How can a small helical protein grip a surface where aromatic rings sit among charged side chains? Covering rings removes them from water, which is favorable, but covering a charge is costly unless it finds a partner. This site on a DUF3303 domain-containing protein from Burkholderiaceae presents both kinds of chemistry.

Target sequence: MTKLWMLNIQGPDDVVAAPSKEDADKVASAFNAYWSAYLAKQRAQSVADGRNPDHWPTVTAVVIEWDGSASEHAESVAKYWPEYAEYLKFDAARTGASS

Starting binder, 94 residues: SPPISPEEAARRVKELLRAGRSIELVRVVFRLTPEEVEEMLEAYDFTDEQIYRIISAIGAGVGLLTDLGEPNVTAEKAEDILDAAEDVLEKRRQ

The predicted pose of the binder on its target:
């Protein structure tokens, strides 16, 4: 039983293979927390600027089972995972590691 | 930074949509002015679905790229680009 996992960014429909379900879950959580905070900040700024706060899009990261080959999975991890893993760094900074 | 034409941007953005690469897509789009984004979307056969996906891709990537200090990526410009893309969709409904 060798299930493979990916991060799916709902909205643009990005598909990013993850090294493990645990890593995918952590990054999805960090992405969603980051976007929630970012959206709140941008909506407030839009109101302050006399613009429509509701034009900011909604995006959501979810973890789903990979439906391709193992070799395609490994390639996607190598090419794309590091960029999405960056969200873990920003969530830590946002949540009070403001040292 | 060298300018990119709306035609060249269209080719790259369509490729990045197919590949599901929102972060790189945002880097390309932000090399254009909002007026050039509107020109790209109107002139180079973007479907409404593709335009909605570009709007969503901006949401997925602008915060990260802004915090990393990516040139030309700011929340203010993002709003202008979102308005431009929404204007294209609104014109099509009329």
């Amino acid at each position: 039983m060798t299930k493979l996992w990916m991060l799916n960014i709902q909205g643009p429909d990005d598909v990013v293979a993850a090294p493990s379900k645990e890593d995918a879950d952590k990054v999805a959580s960090a992405f969603n927390a980051y976007w929630s905070a970012y959206l709140a900040k941008q909506r407030a700024q839009s109101v302050a600027d006399g613009r429509n706060p509701d034009h900011w899009p909604t995006v959501t990261a979810v973890v789903i089972e990979w439906d391709g080959s193992a070799s395609e999975h490994a390639e996607s991890v190598a090419k794309y995972w590091p960029e999405y893993a960056e969200y873990l760094k920003f969530d830590a900074a946002r949540t009070g590691a403001s040292s | 930074s060298p300018p990119i034409s709306p035609e060249e941007a269209a080719r790259r953005v369509k490729e990045l949509l197919r590949a599901g690469r929102s972060i790189e897509l945002v880097r390309v789009v932000f090399r254009l002015t909002p007026e050039e984004v509107e020109e790209m979307l109107e002139a180079y056969d973007f479907t409404d679905e593709q335009i909605y996906r570009i709007i969503s891709a901006i949401g997925a990537g602008v915060g990260l790229l802004t915090d990393l200090g990516e040139p030309n990526v700011t929340a203010e410009k993002a709003e202008d680009i979102l308005d431009a893309a929404e204007d294209v969709l609104e014109k099509r409904r009329q």

All structures and binding effects here are computed rather than measured, so they may be mistaken. Each mutant is made from, and compared with, the reference: the best design so far, initially the starting binder.

## Mutant 1: L64F

What does an aromatic ring do at position 64, in binder helix 4?

Prediction: L64F is expected to reduce affinity. Leucine rests against target Y87 and F90. Phenylalanine keeps both and also reaches target E83 and E86, perhaps crowding these acidic groups.

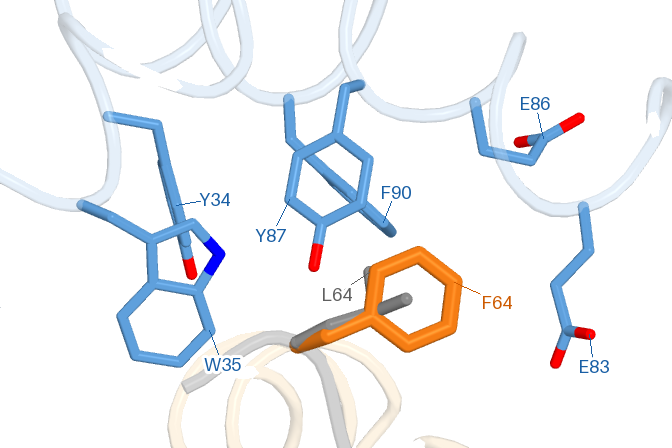
L64F, with the old side chain gray, the new one orange, and target residues including E83, E86, Y87 and F90 blue. Here and below, any dashes link polar atoms that lie close in one sampled model; the text counts only contacts that most of the models share.

## Mutant 2: S22A

Does the hydroxyl of S22, in binder helix 2, matter?

Prediction: S22A is expected to hurt. Alanine preserves the contact with target P12 and the backbone hydrogen bond to target D14. The side-chain bond to D14 disappears, which probably explains the cost.

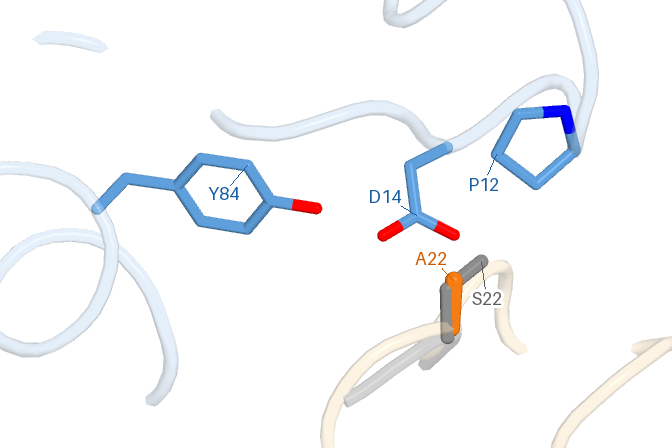
S22A beside target P12, D14 and Y84.

## Mutant 3: G63P

How does proline fare in place of glycine in binder helix 4?

Prediction: Lower affinity is expected for G63P. A backbone hydrogen bond to target Y34 gives way to packing against target Y34 and Y38. Contacts also appear elsewhere, but proline's tendency to distort helices may outweigh them.

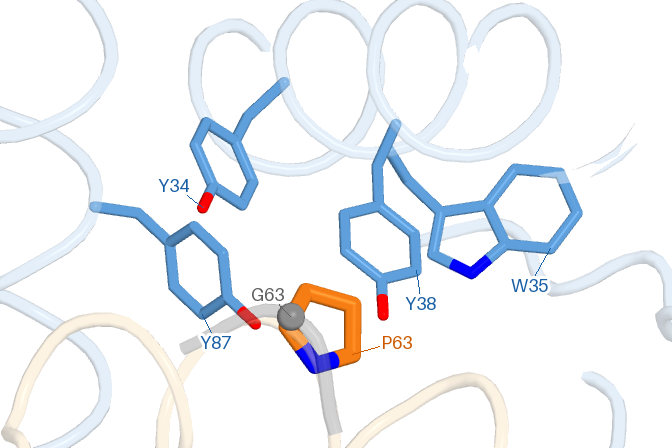
G63P with target Y34, W35 and Y38.

## Mutant 4: A60M

What follows from lengthening A60 in binder helix 4?

Prediction: A60M is expected to weaken binding. Methionine reaches target P12, F31, W35 and V59, but loses alanine's backbone hydrogen bond to target Y87. Binder G63 also loses its bond to target Y34, suggesting that the bulk displaces the helix.

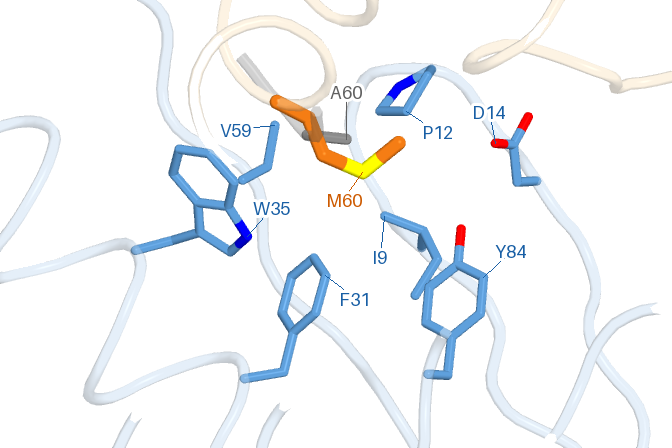
A60M among target P12, F31, W35 and V59.

## Mutant 5: A60I

And a branched side chain in the same place?

Prediction: A60I is also expected to hurt. Isoleucine meets target F31, W35 and V59, while the same hydrogen bonds to target Y87 and Y34 vanish. A small residue here seems to let the helix sit properly.

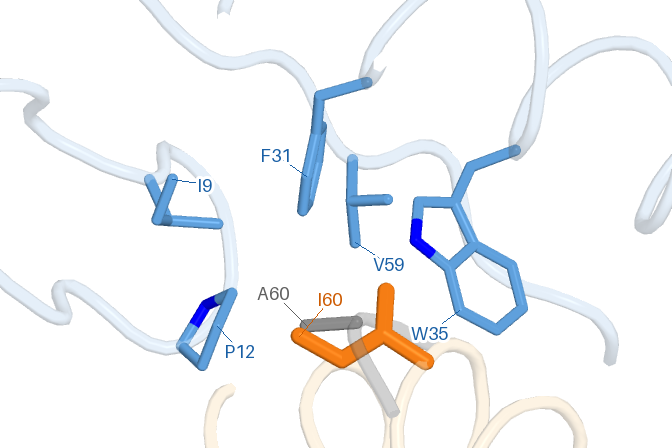
A60I near target F31, W35 and V59.

## Mutant 6: L64D

How does binder position 64 respond to a negative charge?

Prediction: L64D is expected to reduce affinity sharply. Leucine lies against target Y87 and F90, whereas the mutant cannot be placed on the target reliably. Aspartate is probably costly to bury beside those rings and the nearby glutamates.

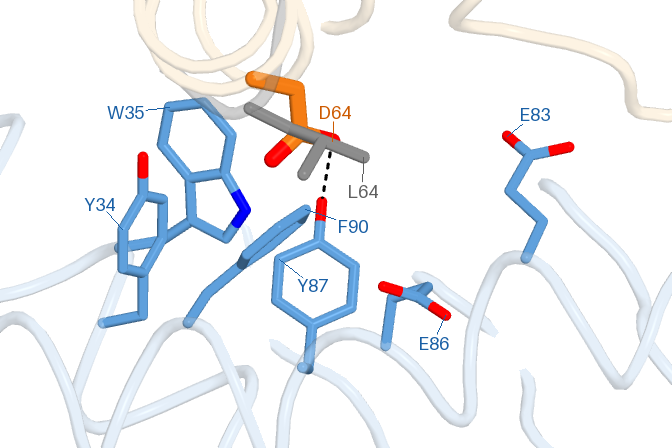
L64D with target E83, E86, Y87 and F90.

## Mutant 7: E76Q

What comes of neutralizing E76 in binder helix 5?

Prediction: E76Q is expected to leave affinity about the same, and is not kept. Glutamate only grazes target R51, and glutamine only grazes target D49 and R51, so the position appears peripheral.

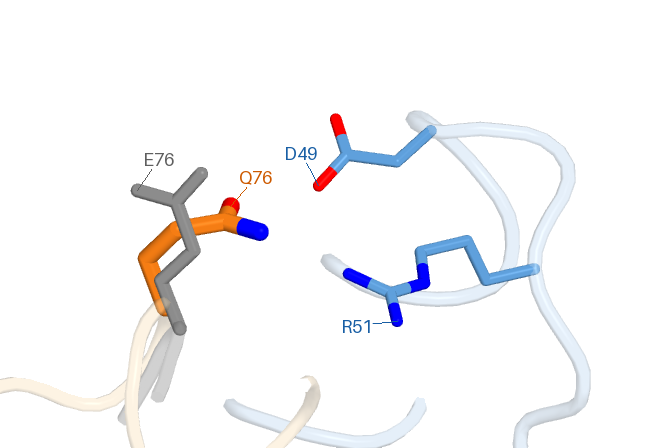
E76Q near target D49 and R51.

## Mutant 8: L82N

Can a polar amide stand in for L82 in binder helix 5?

Prediction: L82N is expected to hurt binding. Leucine nestles against target H55, W56 and P57, while asparagine merely brushes H55. Binder E79 also loses hold of that histidine. The likely cause is lost nonpolar cover for this target loop.

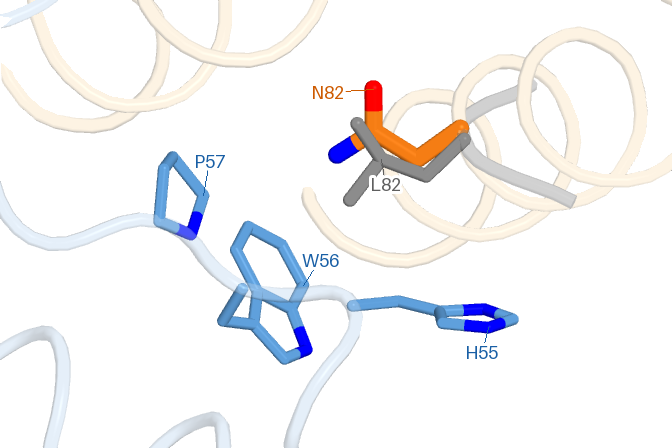
L82N beside target H55, W56 and P57.

## Mutant 9: R53G

What if R53, in binder helix 4, loses its side chain?

Prediction: Little change in affinity is expected from R53G, and arginine stays. Its hydrogen bond to the backbone of target P12 goes, but new contacts elsewhere, with target Y34, W35 and H55, may compensate.

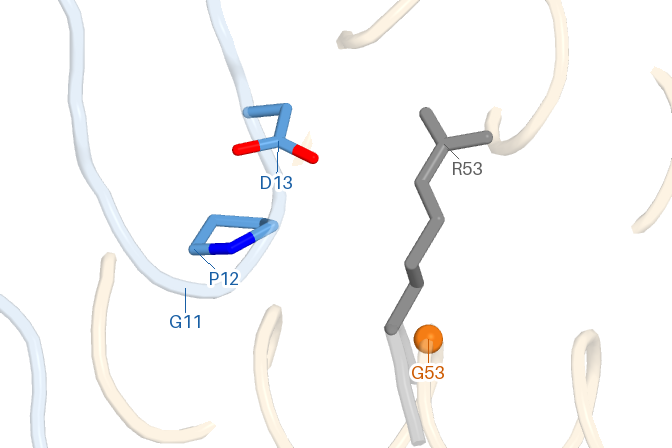
R53G with target G11, P12 and D13.

## Mutant 10: R21M

How does methionine compare with arginine at binder loop position 21?

Prediction: R21M is expected to reduce affinity. Both residues lean on target Y80, and binder G20 gains a backbone hydrogen bond with target V15. These contacts do not explain the decline.

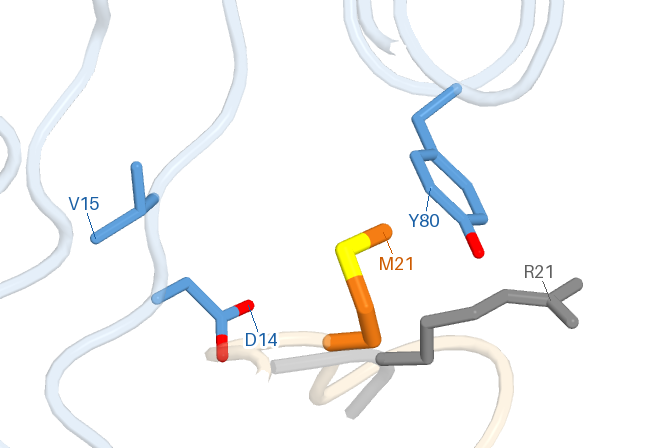
R21M near target V15 and Y80.

## Mutant 11: E86H

What does histidine do in place of the binder's E86, in helix 5?

Prediction: E86H is expected to enhance affinity greatly, and this mutant becomes the reference. Glutamate hardly reaches target H55. Histidine lies against it and hydrogen-bonds to its backbone, apparently outweighing the contacts that binder E79 loses with H55. Unlike a charged glutamate, histidine offers both a flat ring and a hydrogen-bond donor.

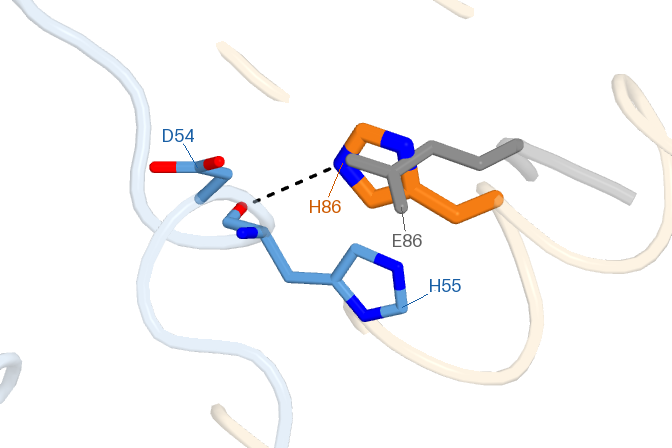
E86H beside target D54 and H55.

## Mutant 12: I23Y

With E86H in place, how does tyrosine suit position 23 in binder helix 2?

Prediction: I23Y is expected to hurt. Packing against target E83 and Y84 is traded for a hydrogen bond to target Y87. Binder S22 loses contacts and binder R27 loses its salt bridge to target E83, so the ring may unsettle its neighbors.

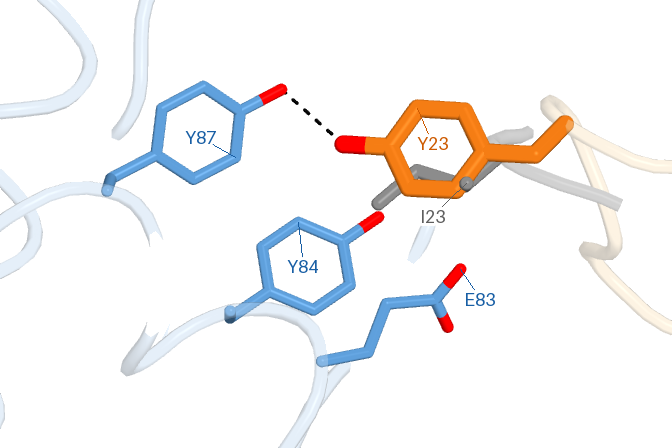
I23Y with target E83, Y84 and Y87.

## Mutant 13: L64V

What about a shorter nonpolar residue at binder position 64?

Prediction: Weaker binding is expected with L64V. Valine retains target Y87 and F90 and adds Y34 and W35, but gives up target E86, which leucine touches in this reference. Binder A60 shifts from target F31 to V59, hinting at a reseated helix.

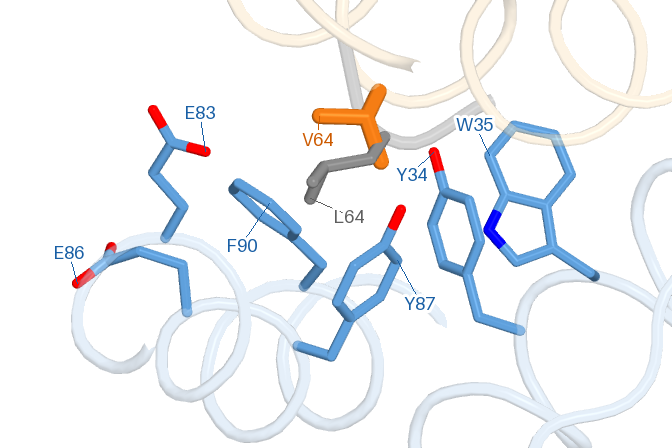
L64V among target Y34, W35, Y87 and F90.

## Mutant 14: L68H

What is the effect of histidine at position 68 in binder helix 4?

Prediction: L68H is expected to reduce affinity. Leucine contacts target E86 and F90, while the more polar histidine scarcely meets F90. Lost packing there, along with contacts shed by binder helix 2, plausibly accounts for the drop.

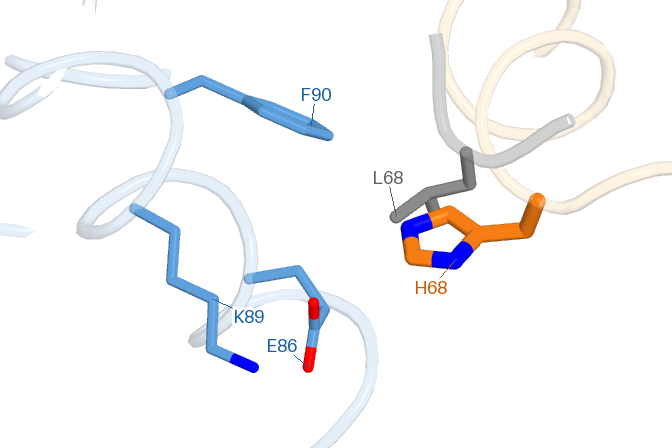
L68H near target E86, K89 and F90.

## Mutant 15: L64W

How does the largest side chain fare at binder position 64?

Prediction: L64W is expected to hurt. Tryptophan keeps leucine's partners and adds target W35 and E83. Since larger and smaller replacements both fall short, shape seems to matter more here than reach.

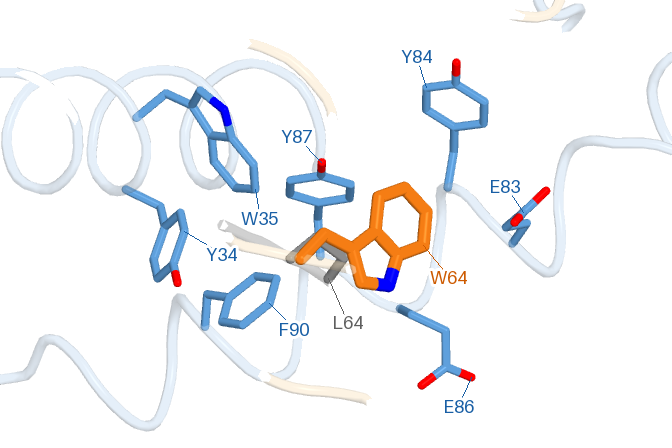
L64W among target W35, E83, E86, Y87 and F90.

## Mutant 16: I23V

Does trimming a carbon from binder I23 make a difference?

Prediction: I23V is expected to lower affinity. Valine still touches target E83 but no longer Y84, suggesting that isoleucine's extra length is needed to meet that ring.

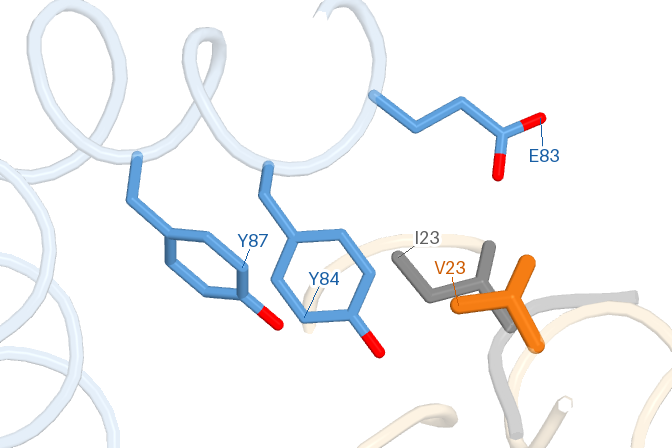
I23V beside target E83 and Y84.

## Mutant 17: V62M

What does a longer, flexible chain bring to position 62 in binder helix 4?

Prediction: A loss of affinity is expected from V62M. Methionine maintains valine's contact with target Y38 and adds target W35, but binder A60 parts from target F31. The added length may disturb the neighboring fit.

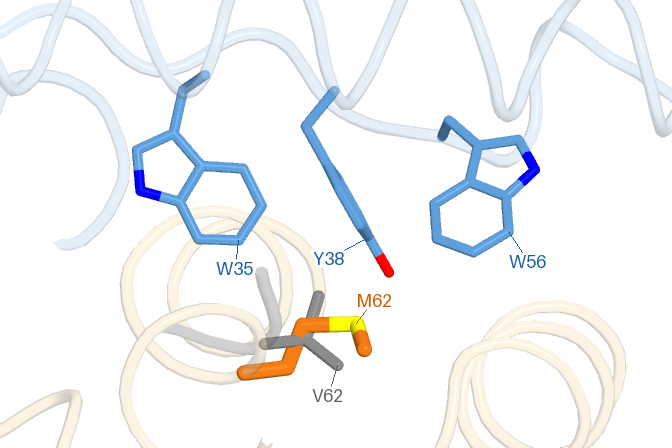
V62M with target W35, Y38 and W56.

## Mutant 18: G63A

What happens when binder G63 gains a methyl group?

Prediction: G63A is expected to be roughly neutral, and is not carried forward. Contact with target Y34 and Y38 replaces the backbone hydrogen bond to Y34. Proline makes the same exchange, so its penalty more likely comes from its rigid ring.

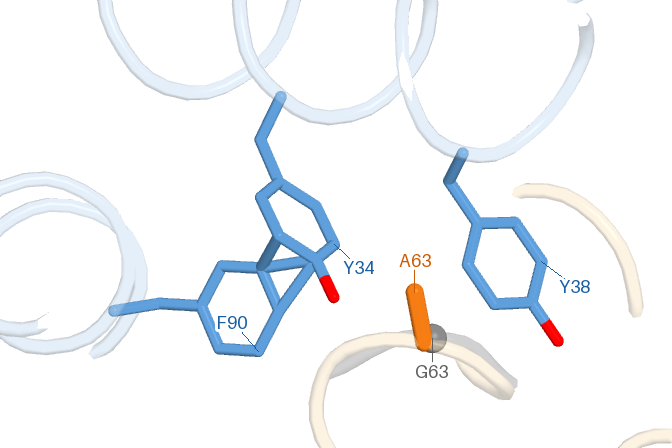
G63A near target Y34, Y38 and F90.

## Mutant 19: R21L

How does leucine fare at binder loop position 21?

Prediction: R21L is expected to help, and the mutation joins the reference. Leucine keeps arginine's contact with target Y80, and binder G20 gains a backbone hydrogen bond with target V15. Methionine yields that bond too, so it cannot alone explain the gain. Leucine's branched, less flexible shape may suit the ring better.

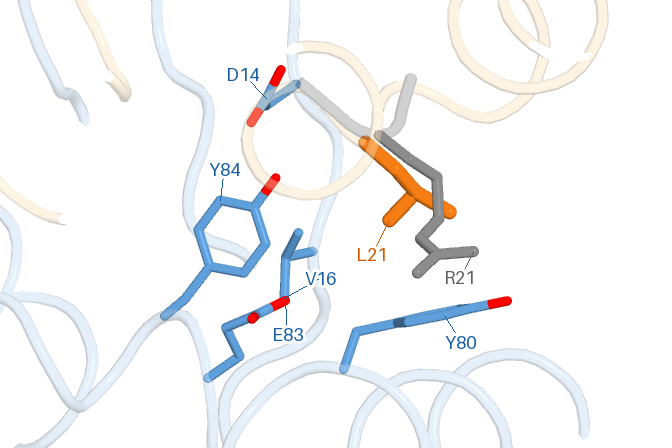
R21L with target D14, V16 and Y80.

## The resulting design

The best design overall carries E86H and R21L, and is predicted to bind far better than the start.

Final sequence: SPPISPEEAARRVKELLRAGLSIELVRVVFRLTPEEVEEMLEAYDFTDEQIYRIISAIGAGVGLLTDLGEPNVTAEKAEDILDAAHDVLEKRRQ

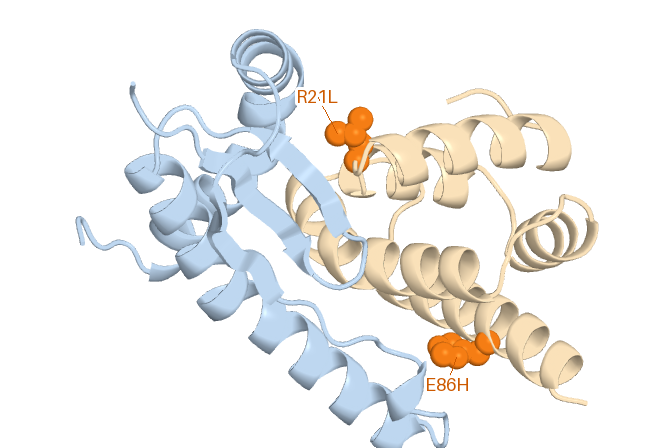
The final complex, with the target pale blue, the binder pale orange, and the R21L and E86H side chains as orange spheres.

## What this target wants

Along the target loop from R51 to P57, the predictions favor binder helix 5 combining nonpolar packing with polar bonds. Binder L82 covers target H55 and W56, while binder H86 engages H55 through both packing and a hydrogen bond to its backbone. Binder E79, D80 and D83 form modelled salt bridges with target R51, though no mutant tests them.

Near target Y80 and Y84, the predictions favor branched aliphatic residues: leucine at binder position 21 and isoleucine at 23. Serine belongs between them, offering its hydroxyl to target D14. In binder helix 4, the preferred pattern is alanine at 60, valine at 62, glycine or alanine at 63, and leucine at 64 and 68. Binder positions 53 and 76 each tolerate the one mutation tried.

The predictions argue against extra bulk at binder positions 23, 60, 62 and 64, shortening at 23 or 64, methionine at 21, and proline at 63. They also disfavor polar replacements for the binder's leucines at 64, 68 and 82, above all a negative charge at 64.